This talk follows one small designed protein, 84 residues long, against a NERD domain-containing protein from Actinoplanes; NERD stands for nuclease-related domain. Everything here, the structures as well as the outcomes, is computed, and none of it has been tested at the bench.

The target chain, which may be one domain of the full protein, reads: MPDSRGRWRPFRREATKVRELPSLGPAWHIVDWTPPRDFDEPIADRFLAIGPGGVFSVLVVAHGRTRVLLAGDVIQSEGKRYTYVHEARRSAQEVSRQFSTVIGHNVPVTAVLVLDGDGVISVHGLPKDCLVATGPELDRLLLATGARISAGTAGKLARAARWLPRPGVPPS

The starting binder reads: SSDDEEKEKLAKKLAKAFDDFLKSKDKDGKFSKEPMKKLKKEVKKLLKFLKKKNLAIVFKFKGQRFFNLILIALNIYKFYEKFF

Predicted starting complex, target first:
Amino acid sequence: MPDSRGRWRPFRREATKVRELPSLGPAWHIVDWTPPRDFDEPIADRFLAIGPGGVFSVLVVAHGRTRVLLAGDVIQSEGKRYTYVHEARRSAQEVSRQFSTVIGHNVPVTAVLVLDGDGVISVHGLPKDCLVATGPELDRLLLATGARISAGTAGKLARAARWLPRPGVPPS
Amino acid sequence: SSDDEEKEKLAKKLAKAFDDFLKSKDKDGKFSKEPMKKLKKEVKKLLKFLKKKNLAIVFKFKGQRFFNLILIALNIYKFYEKFF
Repeated sequence: MPDSRGRWRPFRREATKVRELPSLGPAWHIVDWTPPRDFDEPIADRFLAIGPGGVFSVLVVAHGRTRVLLAGDVIQSEGKRYTYVHEARRSAQEVSRQFSTVIGHNVPVTAVLVLDGDGVISVHGLPKDCLVATGPELDRLLLATGARISAGTAGKLARAARWLPRPGVPPS
Repeated sequence: SSDDEEKEKLAKKLAKAFDDFLKSKDKDGKFSKEPMKKLKKEVKKLLKFLKKKNLAIVFKFKGQRFFNLILIALNIYKFYEKFF
């Protein structure tokens, strides 16, 4: 049954979650990046995916059975406009700044917005600095980014990521 | 309509180009340049057509793998765009 906030997961997907990416090999690392739940935020999942393709900051938006329109930076559903593309970009920029500070050089981070749900998605234009995927296709997207860093480098970055403060958590 | 037929033709060509690109991955995880150039060409053709006709790409629940591959192909093109 859907929860009271309108988020609904199809029963065919109950055995997996978006962050559970079994097709990725051991060179990929998933790091939880979920801030403390905000009272006014819709339910969203956040994690980092770090592997041969680089560092990806992933924001997952569950849209249930609702129809979603993607037009550039605008997500529209049920007559409302949402800023999830901007949120995904901002999160990636923040992760890049934190990584770059700890590592001592620029660490690029790619923003990824995942639209997870059973509703129809209409794409009229993709955003410029944010990749967009559906839940079922995220692993294939990540695998298609190639081998841009070594497995050793990915592992080092993943270990460093576990030391970084999560968004919205006080530094102490 | 003829716009719907052309949209599907371009989408099928893009899907094939993306499949060829994926198959070009070697044991070291590197992709071949010629399939990547072909993918870039097919993405540009589809995007120009959709923009000119003000058409959308629609992805449905249990969506056909064909159209899901198109979304991935468009994202991969964007990921590599700064290298073209």

In the starting model, the binder's last helix did much of the work. Its L71, N75, I76 and F79 lay against the target's A133, L131, V132, L141, A144 and T145, and F79 also reached F56, T110 and R148. Ahead of that helix, a loop ran beside a target strand, with I57 and F59 pairing backbone to backbone with V123 and I121. The end of the first helix and the loop after it, from L22 to F31, sat near the target's A144. One awkward spot was the binder's R65, close to the target's R140, which has the same charge. This design was the first template.

Trial 1 made two replacements, F to Y at position 61 and N to K at position 68. The predicted effect was neutral, and the template stayed. Y61, in the loop, still packed against the target's D118, and K68, on the last helix, still lay against E137. Both new side chains kept their neighbors, which may be why little changed.

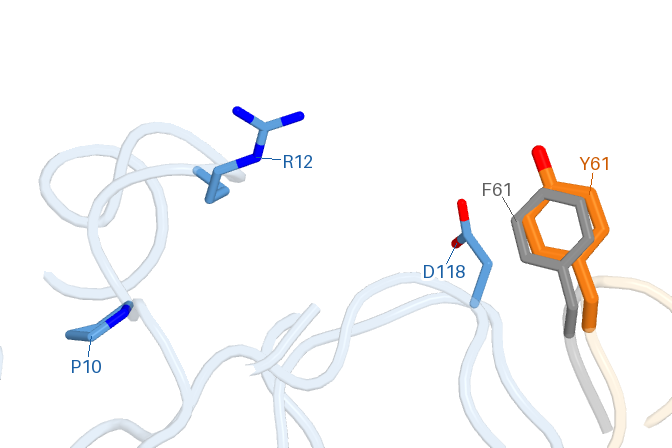
F61Y, with the old side chain in gray, the new one in orange and the target's residues, including P10, R12 and D118, in blue. Throughout, dashed lines are the polar contacts of just the one model drawn; the discussion ignores those that don't recur across predictions.

Trial 2 paired K to A at position 78 with Y to H at position 80, both on the last helix. The calculation favored neither version over the other, so the template stood. K78 had packed on the target's L126 and hydrogen-bonded to the backbone of P127 and C130; A78 touched nothing steadily. H80 exchanged a bond to the backbone of T145 for one to the backbone of A144, and added packing on T145 and a hydrogen bond to R148. The gains at 80 may have offset the losses at 78.

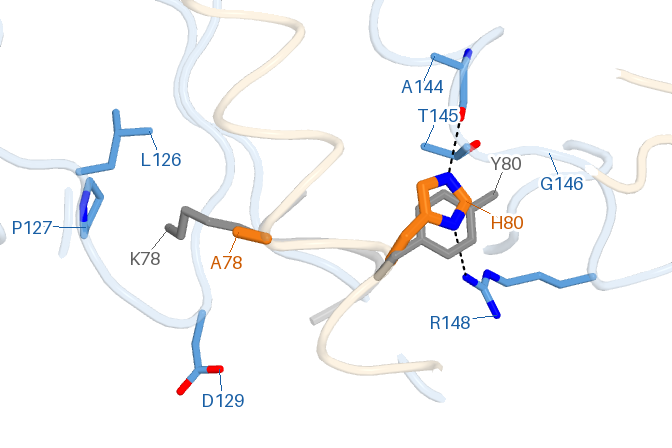
Y80H and K78A, drawn with the target's L126, P127, D129, A144, T145, G146 and R148.

Trial 3 brought A to N at position 56 and F to V at position 79. The pair was disfavored by the calculation, and the template was kept. F79 had packed against five target residues, F56, T110, L131, T145 and R148, and V79 held none of them. N56 made only faint contact with H124, and the whole binder shifted. Valine is much smaller than phenylalanine and probably could not fill the same space, though the trial does not separate the two replacements.

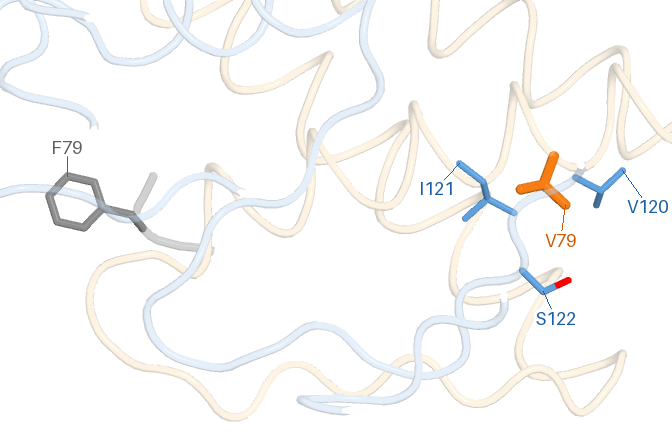
F79V, with the old binder laid onto the new pose and the target's V120, I121 and S122 drawn.

Trial 4 combined F to M at position 59 with K to Y at position 78. The predicted effect was again neutral, and nothing was carried forward. M59 kept its backbone pairing with the target's I121 but lost the packing on V123. Y78 stayed against L126 without the hydrogen bonds to P127 and C130. Elsewhere, F18 and Y80 gained contacts with A144 while F83 let go of R148, so gains and losses may have roughly balanced.

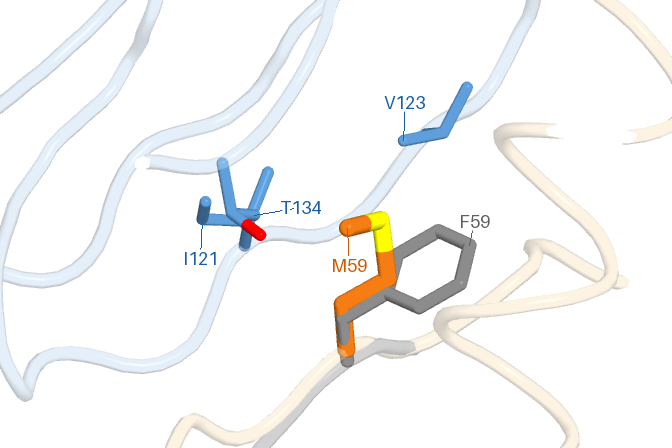
F59M, drawn with the target's I121, V123 and T134.

Trial 5 made the replacements I to L at position 57 and K to A at position 82. Together they were expected to give a much stronger binder, and both went into the new template. Position 82 had no steady target contact before or after. L57 kept the backbone pairing with V123 and added side-chain packing on it. Nearby, F67 moved onto I121 and V123 and N68 hydrogen-bonded to T134, while F59 and K60 lost their contacts. Leucine's different branching may suit V123 better than isoleucine's.

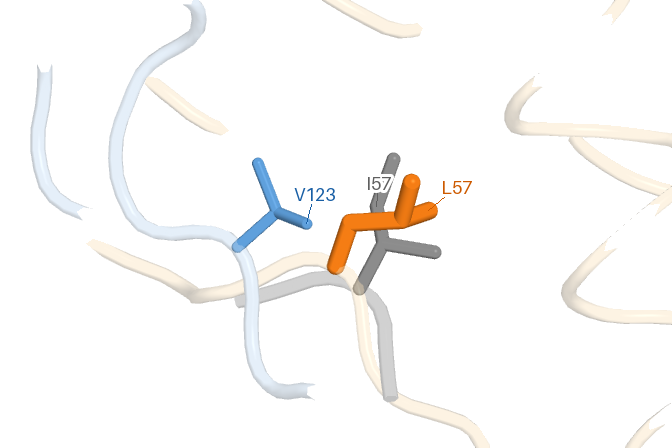
I57L beside the target's V123.

Trial 6 changed L to E at position 22 and F to Y at position 31. The pair was predicted to improve binding, and both replacements joined the template. L22 had packed on the target's A144; E22 formed a salt bridge with R140 instead. Y31 stayed against A144 and G146, and its side chain added a hydrogen bond to the backbone of L143. The likely reason is added polar pairing: a negative charge opposite an arginine, and a hydroxyl that phenylalanine lacks.

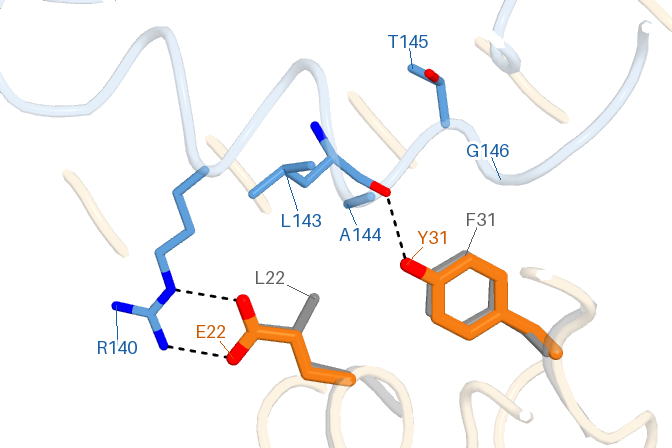
F31Y and L22E, drawn with the target's R140, L143, A144, T145 and G146.

Trial 7 put together F to P at position 61, I to L at position 72 and K to Q at position 78. The calculation saw no real difference, and the template remained. P61 picked up packing on V120, where F61 by now had no steady contact. L72 kept E137, R140 and L141, and Q78 kept both its packing on L126 and its hydrogen bond to the backbone of P127. The preserved contacts probably explain the even result, despite small losses at F18, E22 and G29.

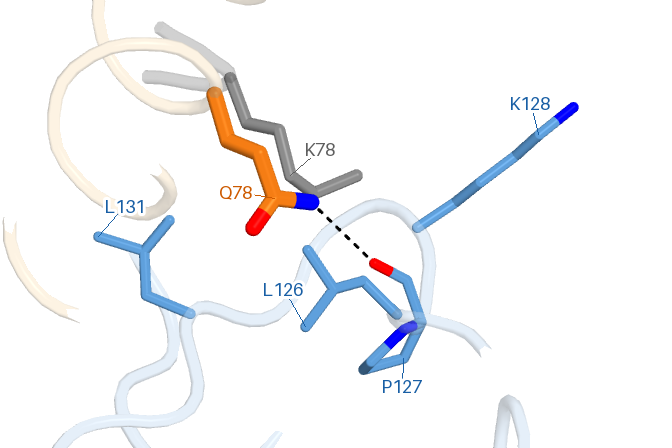
K78Q, drawn with the target's L126, P127, K128 and L131.

Trial 8 joined K to R at position 30 with L to F at position 57. It was predicted to impair binding badly, and the template held. R30 lost the hydrogen bond K30 had made to the backbone of A147. F57 kept its backbone pairing with V123 but not the packing, and Q64 lost its hydrogen bond to the backbone of G117. The bulkier ring may have fitted poorly against V123, but the share owed to R30 is unknown.

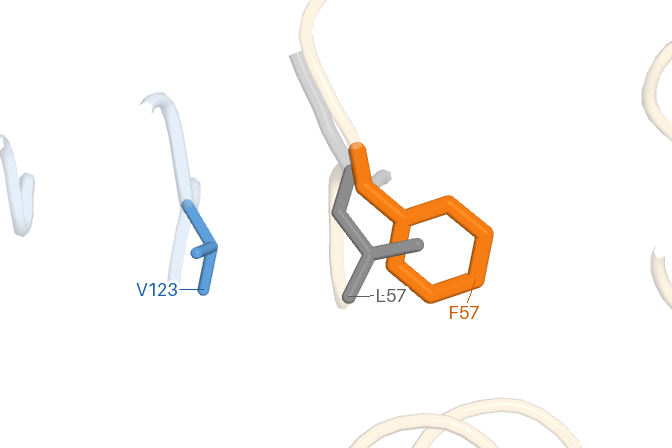
L57F beside the target's V123.

Trial 9 made the replacements F to Y at position 18 and Y to V at position 31. The predicted effect was strongly negative, so the template was unchanged. V31 lost everything Y31 had held: the hydrogen bond to L143 and the packing on A144 and G146. Y18 only grazed A144. Valine has neither an aromatic ring nor a hydroxyl, a plausible reason for much of the drop.

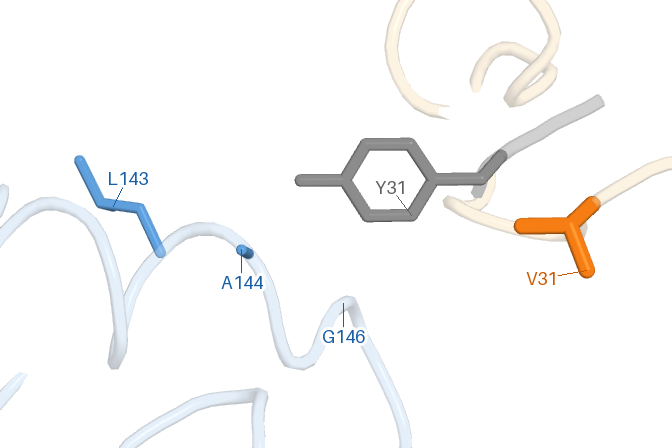
Y31V, drawn with the target's L143, A144 and G146.

Trial 10 replaced F with D at position 21 and E with P at position 22, both in the first helix. The calculation disfavored this heavily, and the template stayed. The model could not place the variant reliably, so there are no new contacts to read. Proline tends to disrupt a helix, and E22's salt bridge with R140 could not survive its removal; either may have contributed.

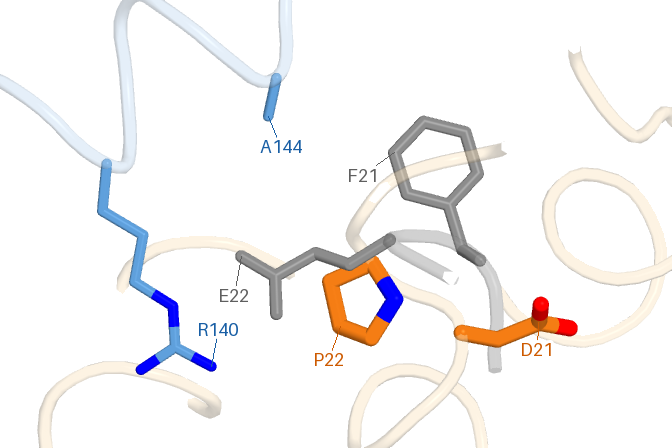
E22P and F21D, laid onto the earlier design's pose, with the target's R140 and A144 drawn.

Trial 11 paired N to Q at position 68 with I to L at position 72. It was expected to be a weaker binder, and the template was retained. Q68 still packed on E137 but lost both the packing and the hydrogen bond to T134. L72 kept R140 and L141 but lost E137. Since I72L had also been part of the neutral trial 7, the longer side chain at 68 is the likelier culprit, though not a proven one.

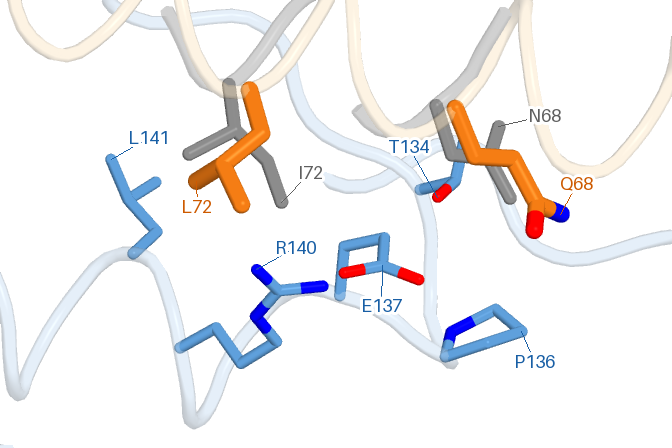
I72L and N68Q, drawn with the target's T134, P136, E137, R140 and L141.

Trial 12 carried three replacements: Y to L at position 31, F to V at position 67 and K to R at position 78. The set was predicted to be a far weaker binder, and the template did not move. L31 kept only G146, and V67 lost V123 and merely brushed I121. R78 still packed on L126 and hydrogen-bonded to its backbone rather than to P127's. The loss of two aromatic rings is a reasonable suspect.

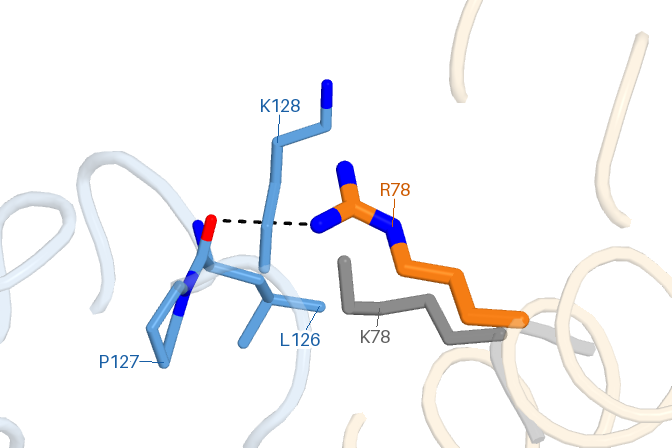
K78R, drawn with the target's L126, P127 and K128.

Trial 13 changed E to D at position 22 and L to M at position 71. The predicted effect was strongly negative, and the template stood. D22 lost the salt bridge with R140, perhaps because aspartate is shorter. M71 packed on E137 instead of A133. F67 also left I121 and V123, while F59 and K60 regained their early contacts.

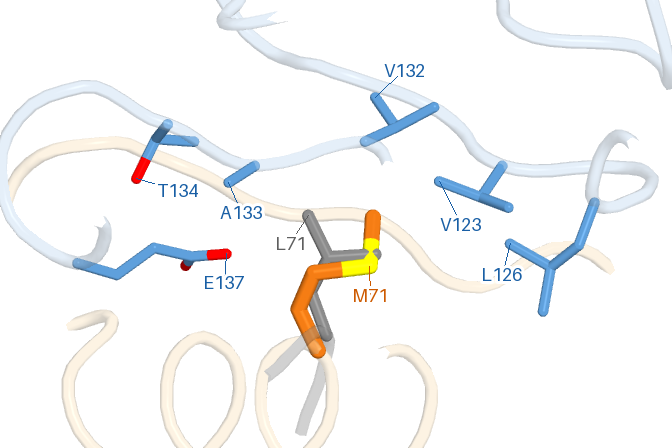
L71M, drawn with the target's V123, L126, V132, A133, T134 and E137.

Trial 14 combined N to L at position 54 with L to V at position 71. The calculation strongly disfavored it, and the template was kept. N54 had made no steady target contact, while L71 had packed on A133. The variant's pose was too uncertain to interpret, so the contacts do not explain the result.

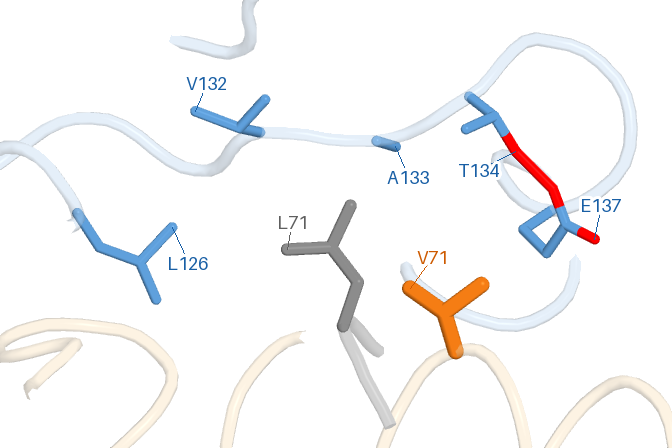
L71V, drawn with the target's L126, V132, A133, T134 and E137.

Trial 15 made the replacements N to S at position 75, K to Q at position 78 and F to W at position 79. The trio was favored by the calculation, and all three entered the template. S75 and Q78 kept the contacts of the residues they replaced. W79 kept F56, L131, T145 and R148, and added packing on T110 and a hydrogen bond to the backbone of T145. Tryptophan's larger, partly polar ring offers a plausible reason, though the trio was never separated.

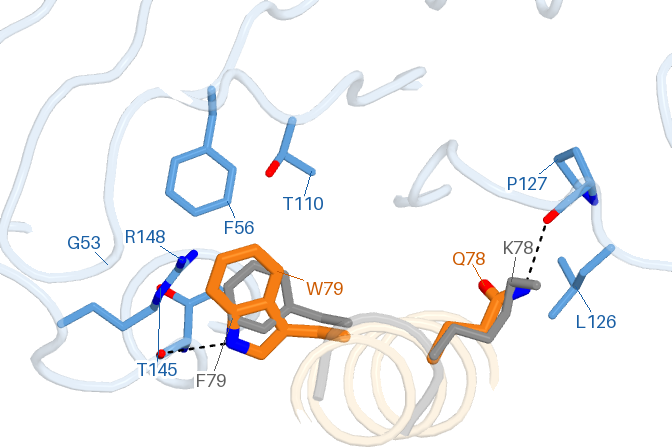
F79W and K78Q, drawn with the target's G53, F56, T110, L126, P127, T145 and R148.

That last template was the best design overall. It differs from the start by L22E, F31Y, I57L, N75S, K78Q, F79W and K82A, and is predicted to bind far more strongly.

The final binder reads: SSDDEEKEKLAKKLAKAFDDFEKSKDKDGKYSKEPMKKLKKEVKKLLKFLKKKNLALVFKFKGQRFFNLILIALSIYQWYEAFF

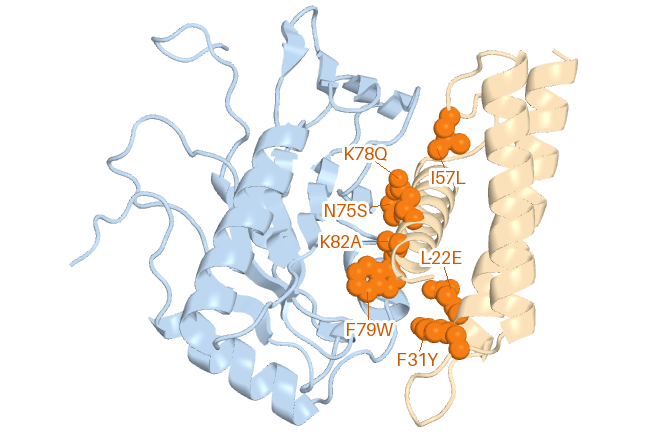
The whole final complex, with the target in pale blue, the binder in pale orange and the side chains that differ from the start as orange spheres.

So what does this target want from a binder? The predictions favor a large aromatic at position 79, where tryptophan did best and valine came with a loss, to fill the space among F56, T110, L131, T145 and R148. They favor leucine at 57 against V123, over both isoleucine and phenylalanine. At 31 they favor tyrosine near L143 and A144; valine and leucine there each came with large losses. At 22, glutamate suits R140, and neither aspartate nor proline stood in for it. Leucine at 71, phenylalanine at 67 and asparagine at 68 look worth keeping, since most changes there accompanied losses; the exception, lysine at 68, was neutral in the earliest template. Almost all of these changes came in combination, so each lesson is a lean rather than a proof. Position 78 looks forgiving: alanine, tyrosine and glutamine all appeared in neutral trials. Position 61 took tyrosine or proline equally well. What the predictions advise against is shrinking the aromatics that face the target, giving up the charge pairing with R140, or putting proline into the first helix.